Side-chain swaps in a minibinder against UPF0215 protein AUR66_09255

The target is the UPF0215 protein AUR66_09255 from Haloferacales.

Target sequence: MKTGTRALGIAESYSGTARVPTADHTDSGHSSAVSSPDSDADTDATATPDGHTKSVLCGAVVRADRVVDGLAFETCTVGGDDATDAIASLYRSLGREDVRYVLVSGIAPAWFNLVDIGRLASTLDRPVLSVSFEESEGLEPALSEHFAGDALDHRLEIYRNAPPRRAVEVNAERVFVRAAGCDDDEAARVVRAFTPTGGRPEPLRVARMAARAARQFVGN

Starting binder, 65 residues: SKEELKEKILKILSGGISLKEFVELLKYVKEHSNDKELIFFVISQFFKFNPEIDLEELAKAFSKI

Predicted complex (target, then binder):
């Protein structure tokens, strides 16, 4: 991987991409994550899926030599279906044709606002890698519990058509990658190249820090 | 006007400010406008004028928030 290679990392102010954002604040998905910041963000009400709550998305352009080269922001609706389009809009707002890879934290940000990484990779004409940090039995039971009708069908279609998760060993940790727009070997090389320590790729770490900081300033 | 405020912010950012000064600018903007789009604008523009920020220094600056 060339040291000047750039990746765009997409993360939100609200973590726990497969996590139910309700009253259960215990160790869900965060107990094992060294570089996966918890929802120890205060007790604000962003966990409520009422269609009015927004999650702040940040895109961070990071070079393989660990230089942050740009930030952009967008919002999406907690519990909505606009995350894929919000990421596309964020990418376009950067205007960076030199971004070679797009990394996304999980596929269900903002409380089951599923990201269609296949469609995203096609729309952006760039590989899109979804990186998650915990074992999962899958999202279908939780989707069926919380959604019905068209909202459920839409989410199930995205989820079932997603590329499969593949375990990648990096720095004595295991992460899980879904790759669209490149093969799994290339995806693993990219994840390793952008993860000099721990298990969280630097573009995702930076994006999450920036999204959380921006959320604190914008409030609500 | 909001466009006049954006122009003033750009002048401040283009003059070169530290990460510490950047955090103070964000706090000021939050206190006086409470405009989410303006906060996003300030953050995005800071990185256009400071494109090679060290990740560790960025983390330190944001930890004060």
């Amino acid at each position: 991987m060339k040291t000047g290679t750039r990746a765009l990392g997409i993360a939100e102010s609200y973590s726990g991409t497969a996590r139910v954002p309700t009253a259960d604040h215990t160790d869900s998905g965060h107990s094992s994550a060294v570089s996966s910041p918890d929802s120890d963000a205060d007790t604000d009400a962003t966990a409520t899926p009422d269609g009015h709550t927004k999650s702040v998305l940040c895109g961070a352009v990071v070079r393989a030599d660990r230089v942050v080269d740009g930030l952009a922001f967008e919002t999406c609706t907690v519990g909505g279906d606009d995350a894929t389009d919000a990421i596309a809009s964020l990418y376009r707002s950067l205007g960076r044709e030199d971004v070679r890879y797009v990394l996304v934290s999980g596929i269900a940000p903002a409380w089951f606002n599923l990201v269609d990484i296949g469609r995203l990779a096609s729309t952006l004409d760039r590989p899109v890698l979804s990186v998650s940090f915990e074992e999962s039995e899958g999202l279908e039971p939780a989707l069926s519990e919380h959604f019905a009708g068209d909202a459920l069908d839409h989410r199930l279609e995205i989820y079932r058509n997603a590329p499969p998760r593949r375990a990648v060993e990096v720095n004595a940790e295991r992460v899980f990658v879904r790759a669209a727009g490149c093969d799994d070997d290339e995806a693993a090389r990219v994840v390793r190249a952008f993860t000099p320590t721990g298990g969280r790729p630097e573009p995702l770490r930076v994006a999450r820090m920036a999204a959380r900081a921006a959320r604190q300033f914008v409030g609500n | 006007s909001k466009e006049e405020l954006k122009e003033k912010i750009l002048k401040i950012l283009s003059g070169g400010i530290s990460l510490k000064e950047f955090v103070e600018l964000l706090k000021y903007v939050k206190e006086h406008s409470n405009d989410k789009e303006l906060i996003f604008f300030v953050i995005s523009q800071f990185f256009k004028f400071n494109p090679e920020i060290d990740l560790e220094e960025l983390a330190k600056a944001f930890s004060k928030i």

Every structure and outcome described here reflects how a prediction model sees the interface, and none comes from a laboratory measurement.

The first variant makes the swaps E37→K + F62→I in the starting binder, and it ranks higher. Position 62 lies on the binder's fourth helix, where phenylalanine rests against A210 and A213 of the target. Isoleucine keeps A213 and trades A210 for the target's F217, so a smaller, branched side chain now meets an aromatic ring. Elsewhere, binder F47 picks up target D69 and binder E56 picks up target M209, while binder I43 loses target A214. Position 37, on the third helix, changes from negative to positive but makes no consistent contact in either form at this stage. Because the swaps arrive together, neither can take the credit alone. Both are carried into the new parent, the best design so far and the one on which further swaps are made.

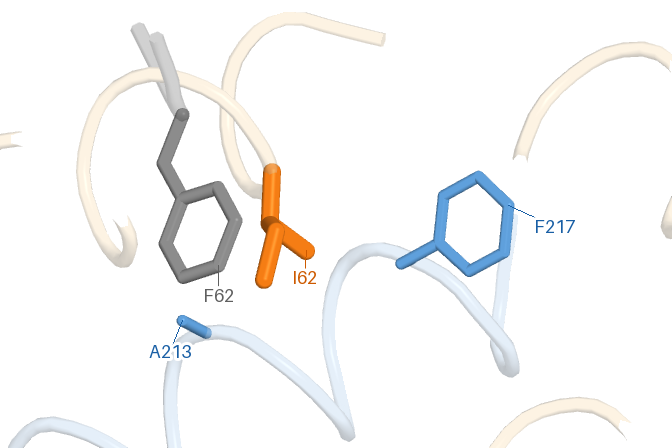
F62→I beside target A213 and F217, with the old binder laid onto the new pose, the old side chain in gray, the new one in orange and the target's residues in blue. Each close-up shows one of several predicted models, with close polar atoms joined by dashes; the text goes by what most predictions agree on, which may be fewer bonds.

With F49→K, the variant comes out behind the parent in the prediction. This position on the third helix has no lasting contact with the target as either phenylalanine or lysine, so the contacts do not explain the loss. One possibility is that the ring supports the binder's own fold in a way that a flexible, charged side chain cannot. The parent keeps F49.

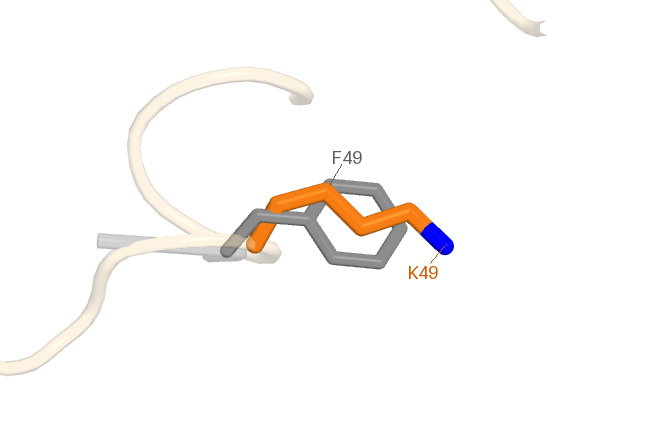
F49→K on the binder, with no target residue near enough to be drawn.

The swap F40→W ranks far lower than the parent. From the third helix, F40 lies against the target's V56, F73 and T75, all on strands, and against V218 on a helix. With tryptophan there, the model can no longer place the binder with confidence, so there are no new contacts to compare. Both residues are aromatic, which suggests a problem of fit: the larger double ring may be too bulky for the space between these strands and the helix. F40 stays.

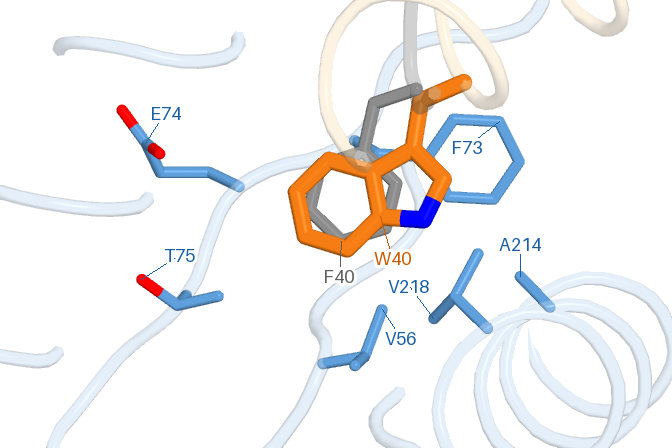
F40→W among target V56, F73, E74, T75, A214 and V218.

Next comes K30→L, which leaves the ranking about where it was. On the second helix, K30 lies against the target's F217 and donates a hydrogen bond to that residue's backbone. Leucine keeps the nonpolar contact but cannot make the bond. Around it, binder I43 gains target F217 and the backbone of binder I62 forms a hydrogen bond with target Q216, while binder L26 and I65 lose F217 and binder I39 loses target V218. These gains and losses may roughly cancel. The swap is not adopted.

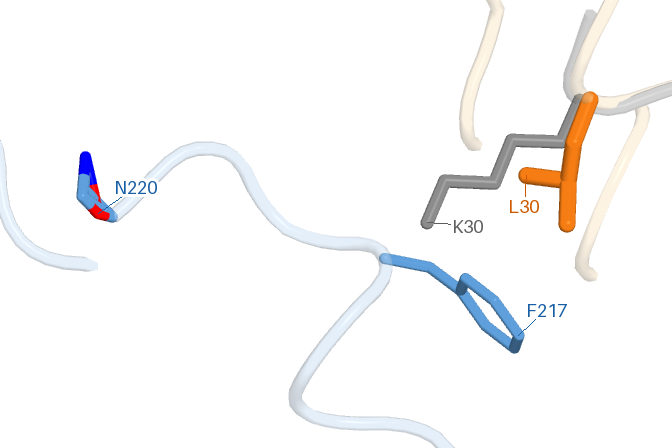
K30→L next to target F217 and N220.

When F47→H + L55→K are made together, the variant falls far behind in the prediction. In the parent, F47 on the third helix covers the target's V68, D69, G70 and L71, and L55 on the fourth helix touches target V68, V206 and M209. The variant yields no reliable arrangement of the two proteins. Histidine is smaller and more polar than phenylalanine, and lysine brings a charge to a nonpolar patch, where shedding water would be costly. Either change could disrupt this largely hydrophobic region, and the pair does not reveal which matters more. Both are discarded.

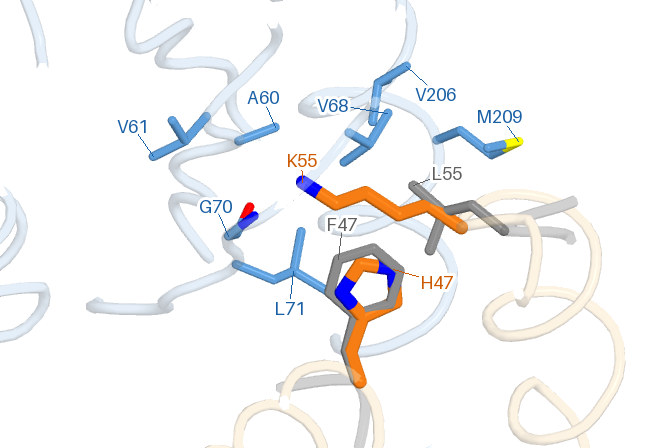
F47→H + L55→K, with the variant laid onto the earlier design's pose, near target A60, V61, V68, G70, L71, V206 and M209.

For S44→W, the result is a large drop in rank. The small serine sits on the third helix between F40 and F47 and forms a hydrogen bond with the backbone of the target's L71. Once it becomes tryptophan, the binder's position on the target is uncertain. A serine that reaches the opposing backbone implies a close approach of helix and strand, and there is probably no room for a large ring system between them. The parent retains S44.

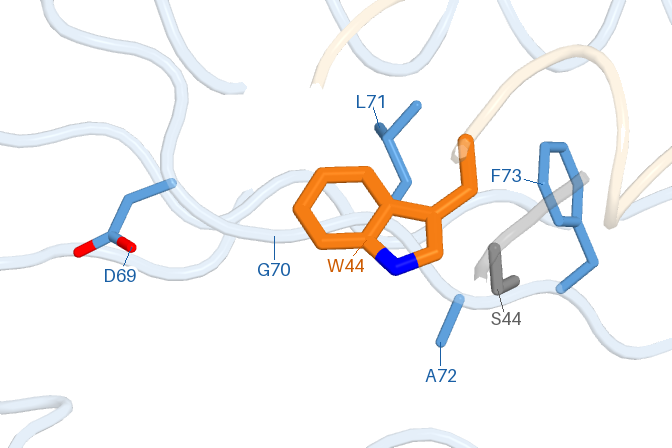
S44→W alongside target D69, G70, L71, A72 and F73.

With the charge reversal E56→R, predicted affinity decreases. E56, on the fourth helix, forms a salt bridge with the target's R205 and also leans on target M209. Arginine preserves the contact with M209 but puts a positive charge close to R205. Turning an attraction into a repulsion is the likely cause of the loss, and the glutamate remains.

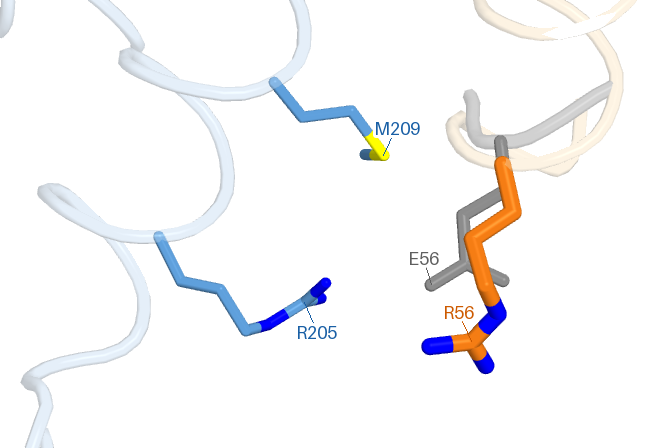
E56→R with target R205 and M209.

The variant L55→I ranks far higher than the parent. Leucine at this position on the fourth helix contacts the target's V68, V206 and M209. Isoleucine holds on to V206 and M209 and reaches target L71 in place of V68. New hydrogen bonds also appear farther away, from binder K30 to the backbone of target N220 and between the backbone of binder S63 and target Q216. Leucine and isoleucine are the same size and similarly hydrophobic, but isoleucine branches closer to the main chain. The gain therefore seems to come from shape, with a closer local fit perhaps letting the rest of the binder settle against the target. This variant becomes the parent, carrying K37, I55 and I62.

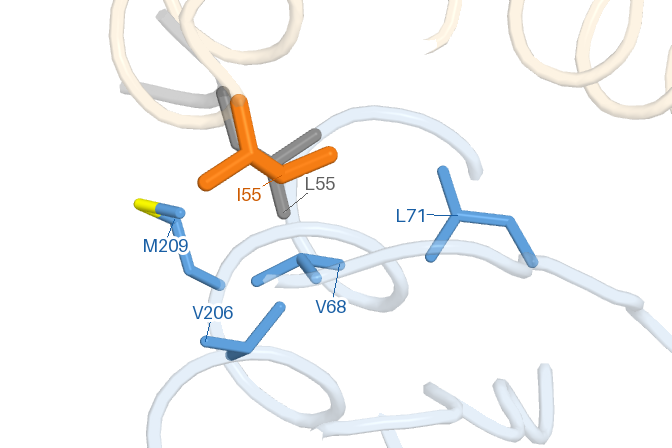
L55→I amid target V68, L71, V206 and M209.

On this parent, F47→Y + L58→F makes the modelled interaction weaker. Tyrosine covers the same target stretch as F47, from V68 to L71, and adds a hydrogen bond to the backbone of V68. On the fourth helix, L58 only grazes target L71, whereas phenylalanine sits firmly against it. Binder I55 also gains target V68, and binder S63 gains target A213. These added contacts do not account for the decline. Burying a hydroxyl group or crowding in another ring may cost more than it returns, but the two effects cannot be separated here. Neither swap is kept.

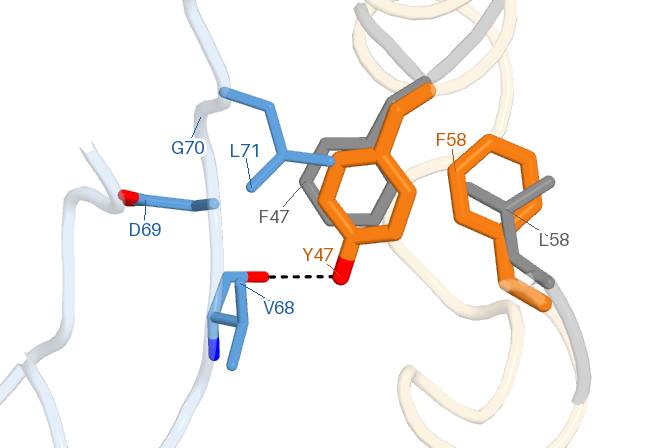
F47→Y + L58→F beside target V68, D69, G70 and L71.

The swap S44→A comes out roughly level with the parent. The serine's hydrogen bond to the backbone of target L71 disappears, and alanine only brushes the target's L71 and F73. Taken together with the tryptophan variant, this suggests that small size matters more at position 44 than the hydrogen bond does. With nothing gained, serine stays.

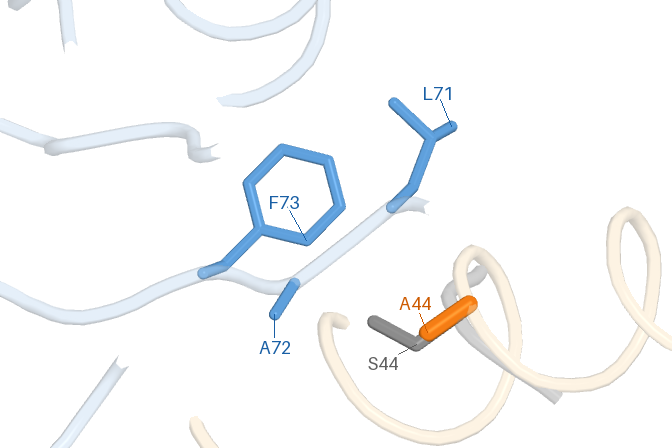
S44→A near target L71, A72 and F73.

After S63→A, predicted affinity is essentially unchanged. This residue on the fourth helix bonds to the target's Q216 through its own backbone, so the hydrogen bond survives removal of the hydroxyl group. Alanine adds a contact with target A213, while binder I55 loses target V206. The serine side chain appears dispensable, but the swap brings no advantage and is left out.

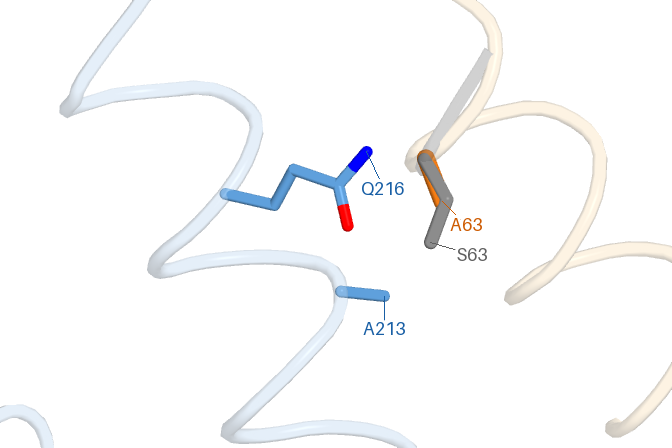
S63→A with target A213 and Q216.

Another charge reversal on the fourth helix, K60→E, ranks about the same as the parent. Neither lysine nor glutamate engages the target consistently. The hydrogen bond from binder K30 to the backbone of target N220 is lost without evident cost. The contrast with position 56 suggests that charge on this helix matters chiefly where it faces a charged partner. K60 is retained.

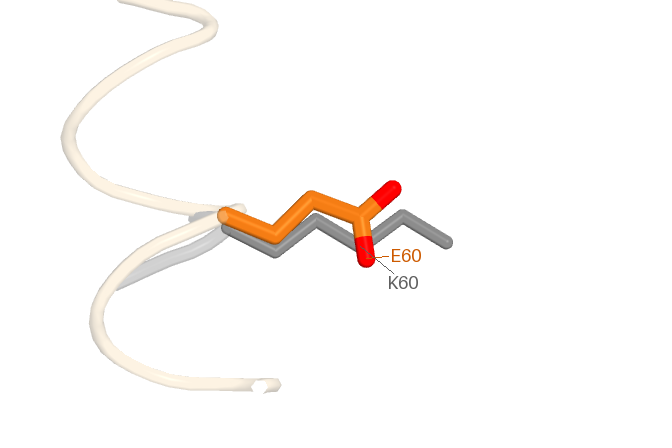
K60→E on the binder, with no target residue within drawing range.

The variant I17→T also holds about even in the prediction. Residue 17 lies in a binder loop and has no stable contact with the target before or after the swap. A smaller, more polar side chain seems to be tolerated there, and the parent goes forward unchanged.

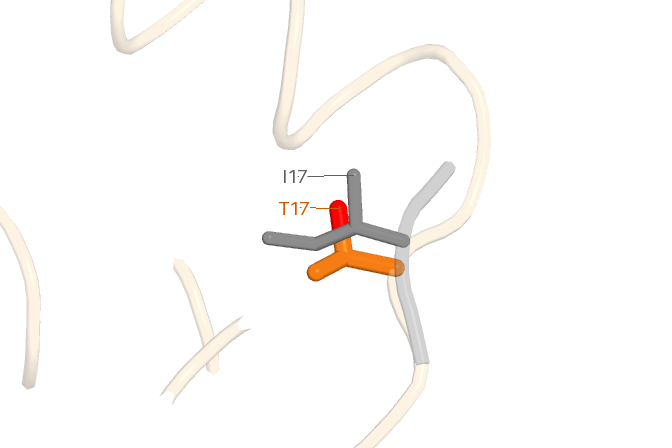
I17→T on the binder, with no target residue close enough to show.

Combining S44→A + S63→A leaves the modelled interaction about as strong as the parent's. Each alanine behaves as it does alone. A44 gives up the hydrogen bond to target L71 and lightly touches L71 and F73, while A63 keeps its backbone bond to target Q216 and adds contact with target A213. The two neutral swaps show no joint benefit, so both serines remain.

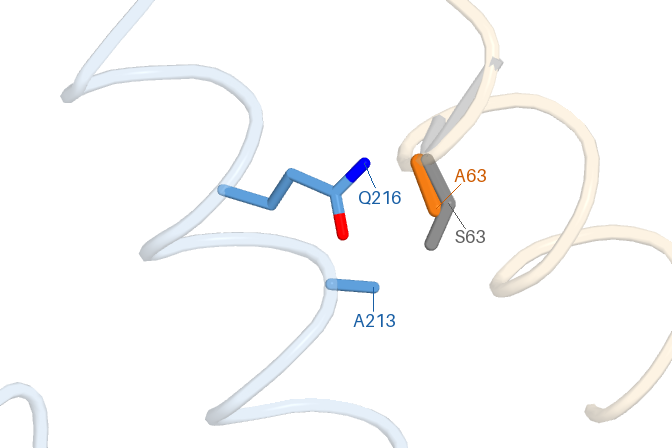
S63→A from the paired swaps, next to target A213 and Q216.

With F47→Y + I65→L, the variant ranks lower than the parent. Tyrosine again keeps the ring's contacts with target V68 through L71 and adds a hydrogen bond to the backbone of V68. At the binder's C-terminus, leucine touches target F217 just as isoleucine does. Binder K30 loses its bond to target N220, although the same loss carries no clear penalty in the K60→E variant. Both variants containing Y47 come out behind, which casts suspicion on the added hydroxyl group, but tyrosine is never tested alone and its partners may contribute. Both swaps are dropped.

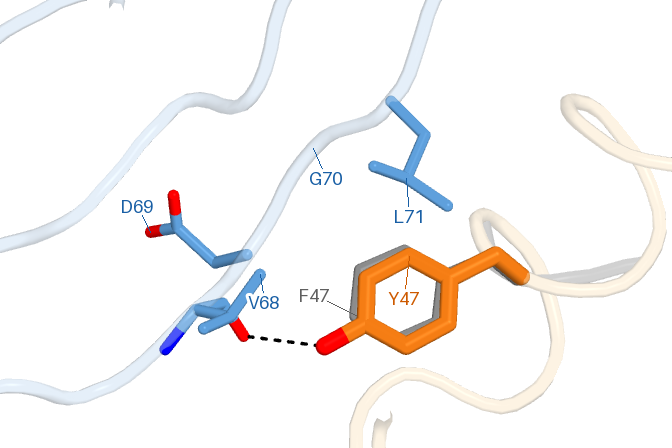
F47→Y against target V68, D69, G70 and L71.

The best design overall is therefore the one carrying E37→K + L55→I + F62→I. It ranks far higher than the starting binder, and its interface is predicted with confidence. In this final model, binder K37 forms a salt bridge with target E74. That contact is not steady when the swap first appears, and its own contribution is unknown.

Final binder sequence: SKEELKEKILKILSGGISLKEFVELLKYVKEHSNDKKLIFFVISQFFKFNPEIDIEELAKAISKI

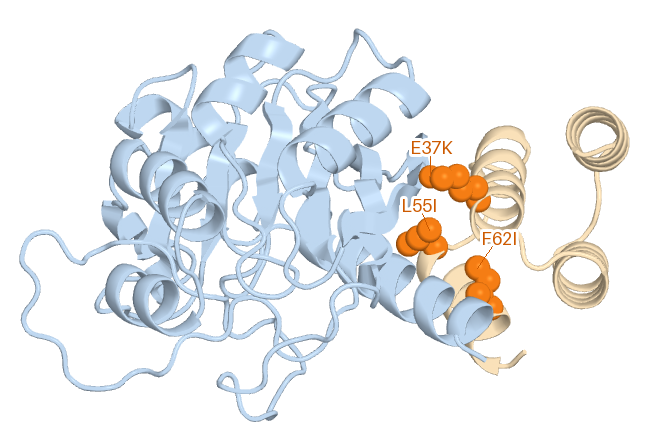
The whole final complex, with the target in pale blue, the binder in pale orange and the side chains changed by E37→K + L55→I + F62→I as orange spheres.

Against this target, the predictions favor a mostly hydrophobic face whose side chains are closely matched in shape. On the binder's third helix, they favor phenylalanine at 40 against target V56, F73 and T75, phenylalanine at 47 along target V68 to L71, and a small serine or alanine at 44 between them. On the fourth helix, isoleucine at 55, meeting target L71, V206 and M209, is the one improvement traced to a single swap. Isoleucine at 62, against target A213 and F217, is supported only jointly with lysine at 37. Binder L26, K30, I39 and I65 also gather around target F217, with leucine serving about as well as lysine at 30. Opposite target R205, the predictions favor a negative charge at binder position 56, whereas positions 17, 60 and 63 tolerate the swaps tried.

The predictions disfavor tryptophan at binder positions 40 and 44, arginine at 56, and histidine at 47 paired with lysine at 55. They also disfavor lysine in place of F49, even though that residue makes no steady contact with the target, and they give reason for caution with tyrosine at 47. On this surface, they reward a well-fitting nonpolar side chain more than extra bulk or an added hydrogen bond.